# Side-chain replacements in a nanobody against a HicB-like antitoxin

The target was a bacterial HicB-like antitoxin of toxin-antitoxin system domain-containing protein.

Target sequence: MFYTIKAMIYQGEESGFVAECVELPVVTQGATLDDVIRNLREALALHLEGEDLQALGFVARPPISVNFEMEPIYA

Starting nanobody, numbered sequentially rather than by an antibody scheme: EVQLVESGGGLVQPGGSLTLSCAASGFTFSDYRMAWYRQAPGKKRELVAYILENGLASYMKSVKGRFTISRDNAKNSVYLQMNSLRAEDTAVYYCAAMLFGSRLDYWGQGTLVTVSS

Folding the sequences together gives this model.
Amino acid sequence: MFYTIKAMIYQGEESGFVAECVELPVVTQGATLDDVIRNLREALALHLEGEDLQALGFVARPPISVNFEMEPIYA
Amino acid sequence: EVQLVESGGGLVQPGGSLTLSCAASGFTFSDYRMAWYRQAPGKKRELVAYILENGLASYMKSVKGRFTISRDNAKNSVYLQMNSLRAEDTAVYYCAAMLFGSRLDYWGQGTLVTVSS
Repeated sequence: MFYTIKAMIYQGEESGFVAECVELPVVTQGATLDDVIRNLREALALHLEGEDLQALGFVARPPISVNFEMEPIYA
Repeated sequence: EVQLVESGGGLVQPGGSLTLSCAASGFTFSDYRMAWYRQAPGKKRELVAYILENGLASYMKSVKGRFTISRDNAKNSVYLQMNSLRAEDTAVYYCAAMLFGSRLDYWGQGTLVTVSS
């Protein structure tokens, strides 16, 4: 039973950010954090049109839980 | 050595169909998520379809209902069935392999799809 839709956001190769979901086939990108968060919510909404989240093992209205991963500055 | 080899591209009339194939080697295929991207001249590369390790898939809005991504883990292959093709679907289509949370993506060389009368 999944209580949340899990996603990871991390920095892209050149610039910007990538968001990808753990359990759902959703990946998106954005130039800024605000962009990628907005794009993730929109991509999920599109993917979930006509999908049965409970059949996929989720609770009925799961929130999105986001893990934000950044590389620190190393010497 | 990792390889992704696309095939099945070509010239097709509007309303027609094509099946793209991508044969993978050099990595544990069943652990990877697979995608088809496309790039039309003068445009940015865009995600067309994305399929998880377990077969769950998603599509960009303009192709949903017309394109189907599938995978065969026994054959280390991913496919894109393209139906009801339109001129705007003209692009080079790329197969990509992605390990969740990794920045190390693998890409094929691309296969050209031209939709024209």

All structures and binding outcomes described here were computed predictions, not measurements.

## Round 1: Tyr50Glu + Leu52Val + Arg103Tyr

This variant ranked far lower than the starting design, which served as the first reference. In that design, CDR2 residues Tyr50 and Leu52 together covered the target's nonpolar Leu24–Val27 stretch, while Arg103 in CDR3 lay against target Tyr10 and hydrogen-bonded to the Gln11 backbone. The variant could not be placed reliably, but a charge and a shorter side chain plausibly suited the nonpolar stretch poorly.

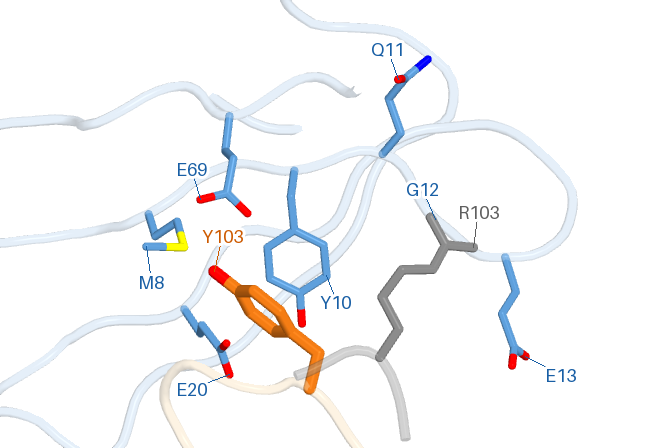
Arg103Tyr is overlaid on the reference pose near target Tyr10 and Gln11, with the old side chain gray, the new one orange and target residues blue. Here and below, any dashes link polar atoms that lie close in one sampled model; the text follows the consensus of the predictions, so the two can differ.

## Round 2: Leu52Val + Ala57Met + Ser58Leu

By the model, these replacements made binding far less likely. Binder Ser58 had touched target Pro25 and hydrogen-bonded to its backbone, Leu52 had met Leu24 and Pro25, and Ala57 had grazed Pro25 and His47. No dependable complex emerged. A leucine side chain cannot supply serine's hydrogen bond, which may have contributed.

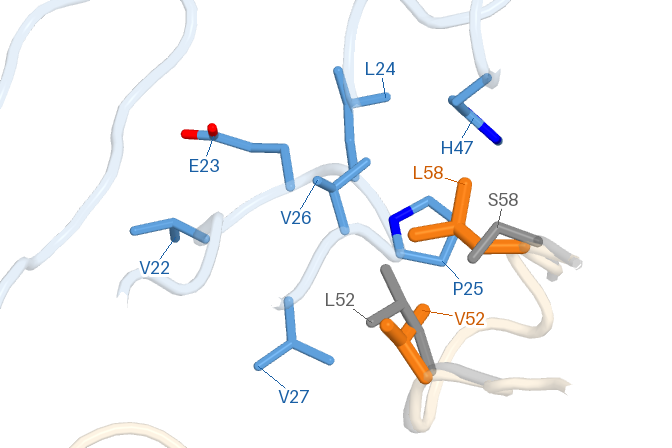
Ser58Leu + Leu52Val are overlaid on the reference pose near target Leu24, Pro25 and His47.

## Round 3: Tyr50Arg + Ser58Asn + Phe100Arg

The design fell far below the reference. Binder Phe100 had rested on target Met8, Glu20 and Val22, while Tyr50 and Ser58 had both contacted Pro25. The new arrangement was uncertain, but putting charged groups in place of aromatic rings probably sacrificed nonpolar packing in both CDRs.

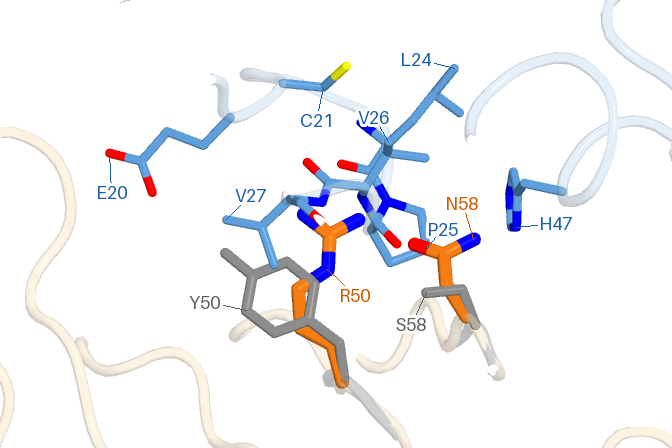
Tyr50Arg + Ser58Asn are superimposed on the reference pose beside target Pro25, Val26 and Val27.

## Round 4: Tyr50His + Leu52Asp + Ser58Asn + Phe100Leu

These replacements also ranked far lower, and left the binding geometry unresolved. Binder Asp52 would have brought a carboxylate to target Leu24 and Pro25, whose side chains cannot compensate for its loss of water. Smaller side chains at binder positions 50 and 100 may have added to the cost.

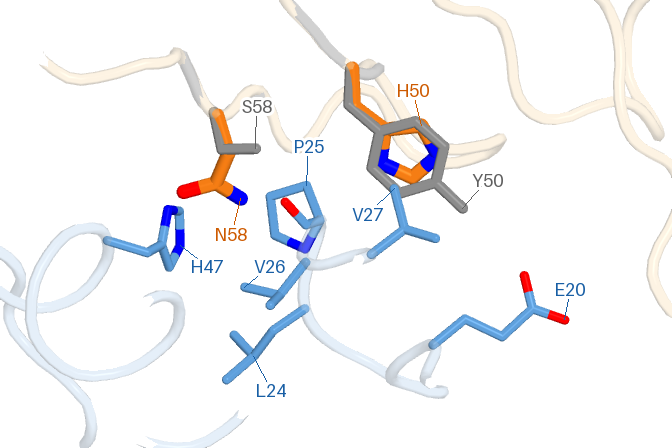
Ser58Asn + Tyr50His are overlaid on the reference pose near target Pro25, Val27 and His47.

## Round 5: Tyr50Glu + Leu52Lys + Phe100Tyr

The model judged this variant less likely to bind and gave it no trustworthy placement. Charged residues replaced the binder's nonpolar contacts with target Leu24–Val27, a likely liability. Position 100 stayed aromatic, although the contacts could not establish why this drop was smaller than the earlier ones.

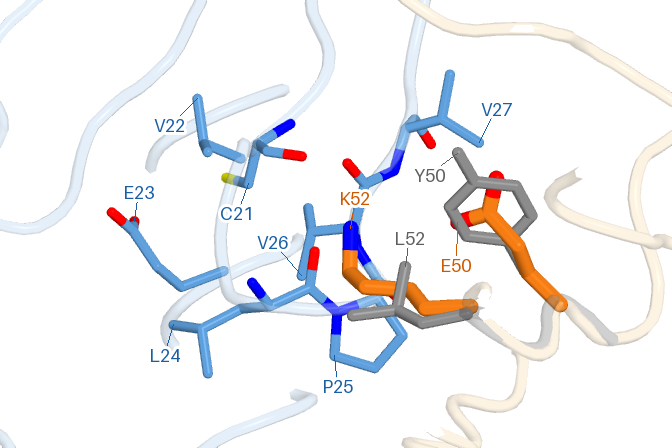
Leu52Lys + Tyr50Glu are laid onto the reference pose beside target Leu24 through Val27.

## Round 6: Leu56Lys + Ser58Lys + Gly101Leu + Arg103Met

A large fall in rank followed. Binder Leu56 had nestled against the target's Leu24, Pro25 and Leu56, and the binder's Gly101 backbone had hydrogen-bonded to target Glu20. With no reliable new structure, possible causes included crowding at position 101 and loss of the hydrogen bonds from binder Ser58 and Arg103 to the target backbone.

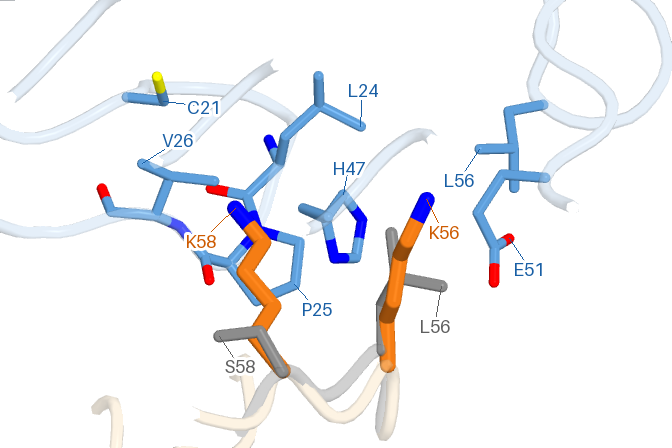
Ser58Lys + Leu56Lys are overlaid on the reference pose near target Pro25, His47 and Leu56.

## Round 7: Tyr50Asp + Leu56Ile + Tyr59Asp

This combination was far less likely to bind, by the model, and its orientation remained uncertain. Binder Tyr59 had made no persistent target contact, whereas Tyr50 had covered target Pro25, Val26 and Val27. A short, charged aspartate seemed a poor match there, though its effect was not isolated.

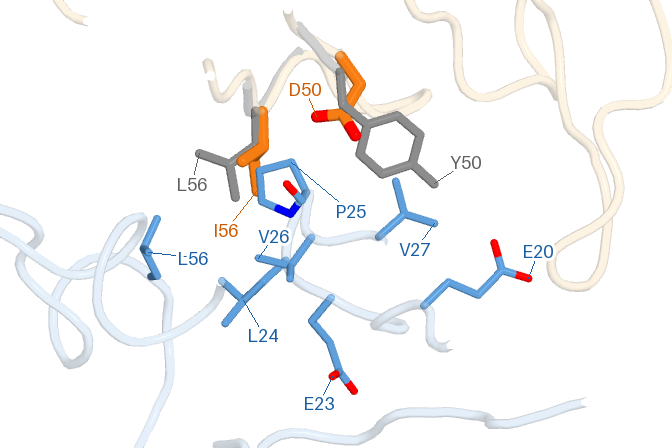
Tyr50Asp + Leu56Ile are superimposed on the reference pose near target Pro25, Val27 and Leu56.

## Round 8: Tyr50Ser + Leu56Ala + Ser58Thr

The variant ranked far below the reference. Each replaced residue had touched target Pro25. Shrinking binder positions 50 and 56 presumably removed much of the surface enclosing that proline, although the new contacts could not be assigned with confidence.

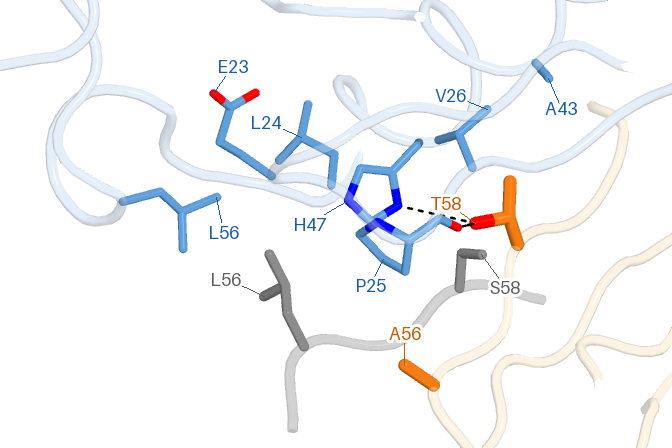
Ser58Thr + Leu56Ala are shown with target Pro25, His47 and Leu56.

## Round 9: Leu52Ile + Asp105Tyr

The ranking was essentially unchanged, so the starting design remained the reference. Binder Ile52 met target Leu24 and Pro25 as leucine had, consistent with their similar size and chemistry. Binder Tyr105 brushed target Glu20, whereas aspartate had lacked a steady partner, and binder Leu56 lost contact with target Leu24.

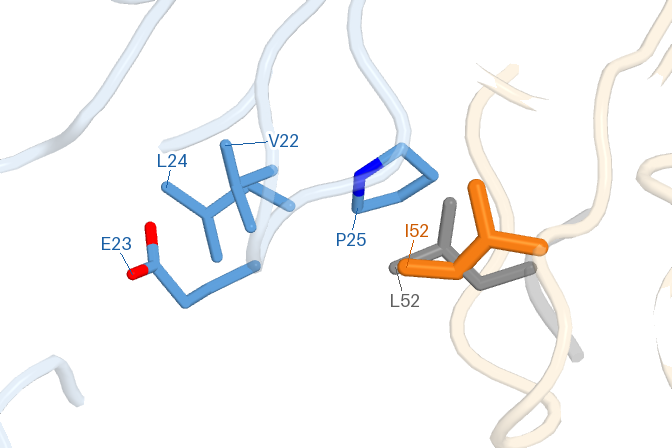
Leu52Ile is shown beside target Leu24 and Pro25.

## Round 10: Leu56Ile + Phe100Asn + Arg103His

Binding became far less likely in the model, which found no convincing pose. Binder Asn100 offered little to replace phenylalanine's packing against target Met8 and Val22, and His103 may have been too short to reach the target's Gln11 backbone. The part played by binder Ile56 could not be separated from these changes.

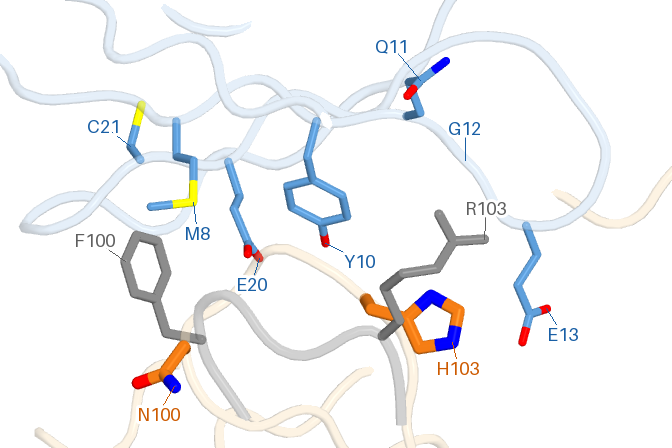
Arg103His + Phe100Asn are overlaid on the reference pose near target Met8, Tyr10, Gln11 and Glu20.

## Round 11: Tyr50Leu + Leu52Ile + Leu56Arg + Leu104Lys

This design ranked higher and became the reference. Binder Leu50 and Ile52 preserved the nonpolar contacts along target Leu24–Val27. Binder Arg56 no longer touched target Leu24, but still lay against target Pro25 and Leu56 and added hydrogen bonds to the backbones of target Glu23 and Leu56. Arginine probably suited this site because its stem can pack while its tip donates to carbonyls.

Binder Asn54 also gained a hydrogen bond to the target's Glu23 backbone. Lys104, like the leucine before it, had no lasting target contact but was carried forward with the rest.

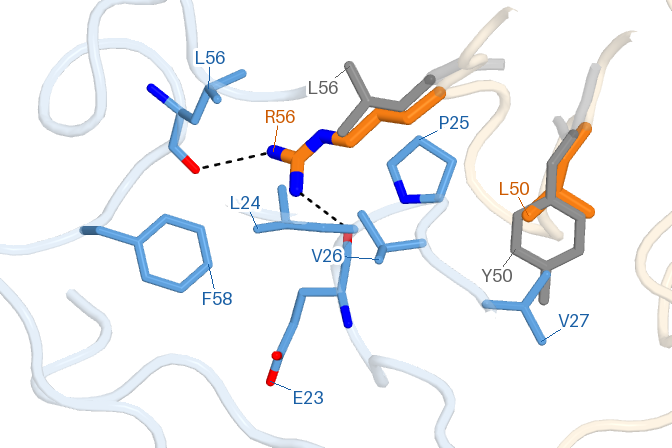
Leu56Arg + Tyr50Leu are shown with target Glu23, Pro25, Val27 and Leu56.

## Round 12: Ser58Asn + Ser102Gly

The model rated this pair more likely to bind, and both replacements entered the reference. Binder Asn58 kept serine's contacts with target Pro25 and also reached His47, touching and hydrogen-bonding to it, as a longer polar side chain could. Position 102 retained its backbone hydrogen bond to target Tyr10.

Elsewhere, binder Arg33 gained a salt bridge to target Glu20, while Asp105 came near the similarly charged target Glu13. Binder Leu50 lost target Val26 and Val27, and Arg103 stopped leaning on target Tyr10. Asn58 had also appeared in rounds 3 and 4, suggesting that those losses arose from the accompanying replacements.

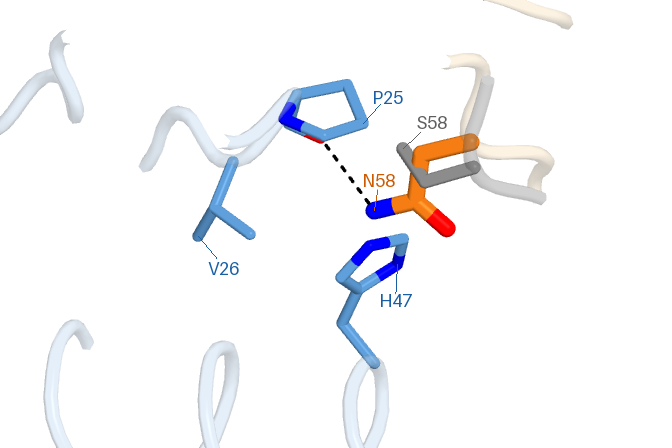
Ser58Asn is shown with target Pro25, Val26 and His47.

## Round 13: Asn58Ser + Met98Lys + Asp105Tyr

The variant ranked about level with the reference and was not retained. Binder Ser58 gave up target His47, while Lys98 formed a salt bridge to target Glu20 where methionine had made no stable contact. Tyr105 removed the negative charge near target Glu13. At target Tyr10, binder Arg103 regained its packing and Gly102 lost its hydrogen bond. Gains and losses may have cancelled.

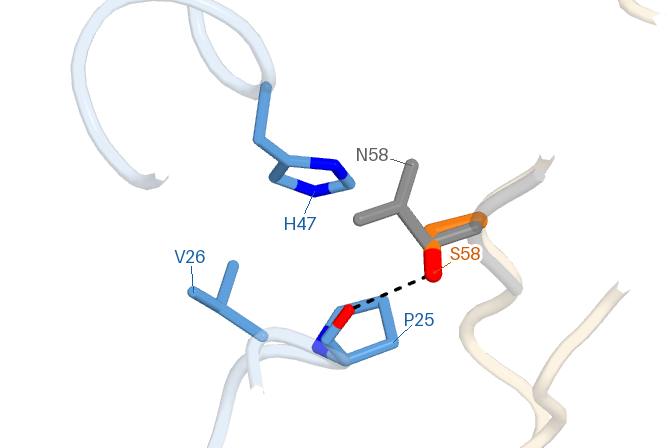
Asn58Ser is shown beside target Pro25, Val26 and His47.

## Round 14: Asn58Ser + Gly102Ser + Asp105Tyr

This set ranked lower, leaving the reference in place. Binder Ser58 again lost target His47, Ser102 lacked glycine's hydrogen bond to target Tyr10, and Arg33 lost its salt bridge to target Glu20. Binder Leu50 and Arg103 recovered contacts with target Val27 and Tyr10, respectively, and Tyr105 skimmed Val27, but these gains were apparently insufficient.

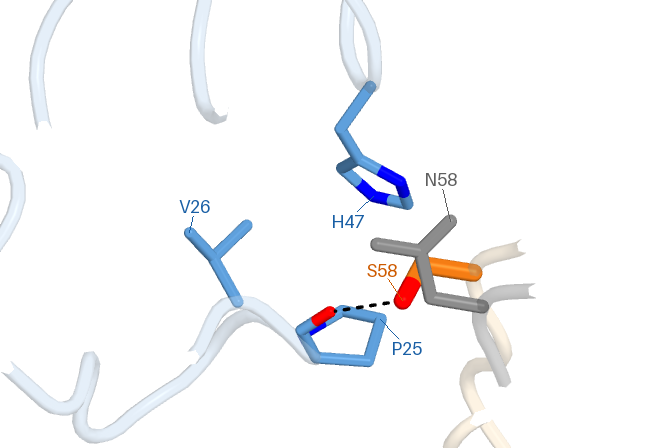
Asn58Ser is drawn with target Pro25, Val26 and His47.

## Round 15: Met98Lys + Gly102Ser + Asp105Tyr

The resulting design ranked higher and was adopted as the reference. Binder Lys98 formed a salt bridge with target Glu20 and a hydrogen bond with Tyr10, both natural partners for its amino group. Ser102 only grazed target Tyr10, and Tyr105 removed the charge near target Glu13 without forming a steady contact. Binder Arg103 settled against target Tyr10, Gly12 and Glu13 but lost a salt bridge to Glu69.

This design differed from the round 14 variant only in having Asn58 and Lys98, which supported their joint value without apportioning it.

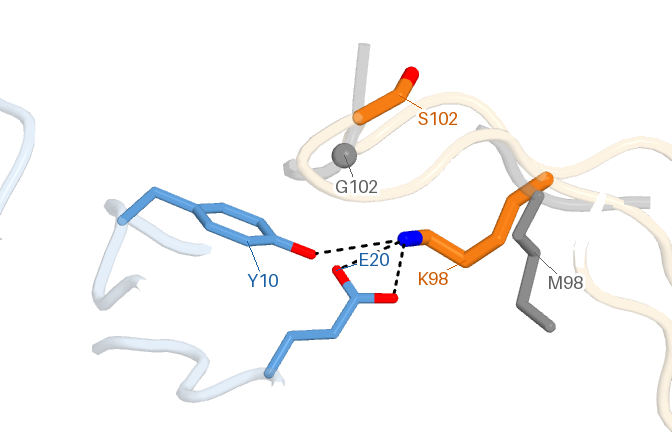
Met98Lys + Gly102Ser are shown with target Tyr10 and Glu20.

## Round 16: Ile52Leu + Arg56Leu + Asn58Ser + Lys98Leu

By the model, this variant was far less likely to bind. Binder Leu52 lost contact with target Glu23, binder Leu56 lacked arginine's bonds to the target backbone, and Ser58 no longer reached target His47. Leu98 touched target Glu20 but could not pair with its charge.

The binder also lost the Arg33 salt bridge, the Asn54 hydrogen bond and Phe100's contact with target Met8, although Leu50 regained target Val26 and Arg103 regained target Glu69. Much of the nonpolar packing survived, suggesting that the polar interactions collectively mattered.

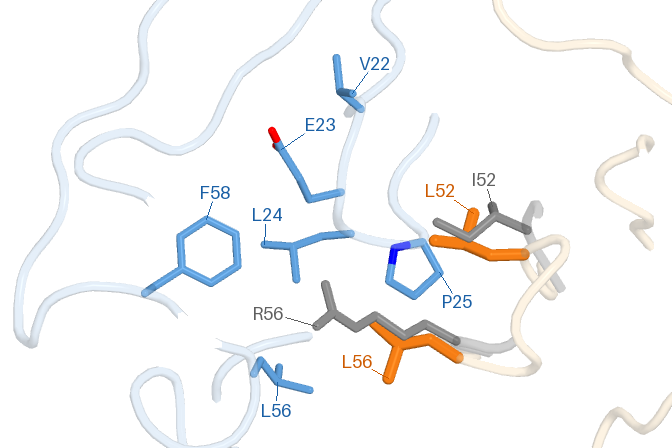
Arg56Leu + Ile52Leu are shown with target Glu23, Leu24, Pro25 and Leu56.

## Round 17: Ile52Tyr + Asn54Tyr + Asn58Tyr

The tyrosine variant ranked far lower and had no well-defined placement. In the reference, binder Ile52 fitted against target Glu23–Pro25, Asn54 bonded to the Glu23 backbone, and Asn58 bridged Pro25 and His47. Bulky rings probably crowded this target loop and disrupted the hydrogen bonds.

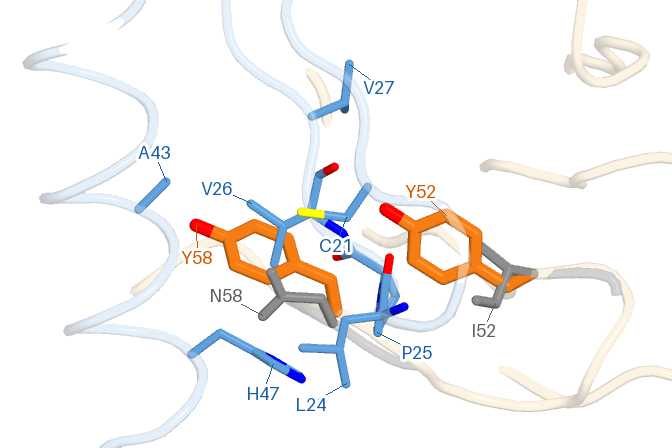
Ile52Tyr + Asn58Tyr are overlaid on the reference pose near target Leu24, Pro25 and His47.

## Final design: Tyr50Leu + Leu52Ile + Leu56Arg + Ser58Asn + Met98Lys + Leu104Lys + Asp105Tyr

The round 15 design was the best overall. It ranked far higher than the start and had a confidently predicted interface. It combined the replacements from rounds 11, 12 and 15, with position 102 restored to serine.

Final sequence: EVQLVESGGGLVQPGGSLTLSCAASGFTFSDYRMAWYRQAPGKKRELVALIIENGRANYMKSVKGRFTISRDNAKNSVYLQMNSLRAEDTAVYYCAAKLFGSRKYYWGQGTLVTVSS

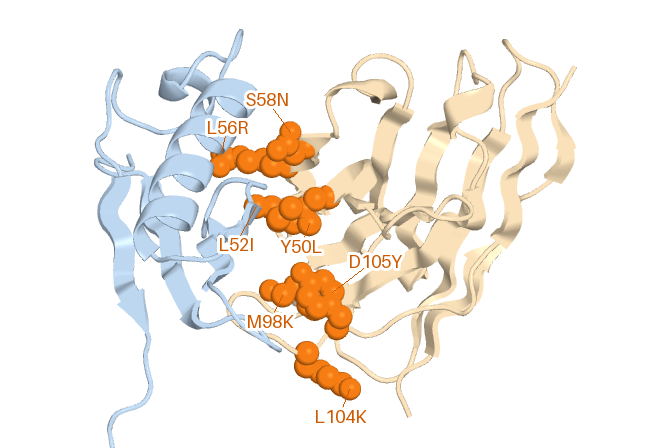
The final complex is shown with the target pale blue, the binder pale orange and side chains that differ from the start as orange spheres.

Around the target's Glu23–Pro25 loop, the predictions favored a nonpolar center bordered by hydrogen-bond donors. Binder Leu50 and Ile52 supplied the aliphatic center, Asn54 and Arg56 bonded to the target backbone, and Asn58 linked target Pro25 to His47. Near target Glu20 they favored positive charge from binder Arg33 and Lys98, alongside aromatic Phe100 and the Gly101 backbone. Binder Arg33 also bonded to the backbones of target Cys21 and Val22, and the long Arg103 side chain followed target Tyr10–Glu13. Arg33 was never varied, and Lys104 and Tyr105 had no steady interface role.

Because replacements were always made in groups, these preferences remained inferences. The predictions disfavored combinations that put charge or small polar residues at binder positions 50 and 52, crowded positions 52, 54 and 58 with rings, removed the aromatic ring at 100, or traded the polar reach of Arg56, Asn58 and Lys98 for shorter or purely nonpolar side chains.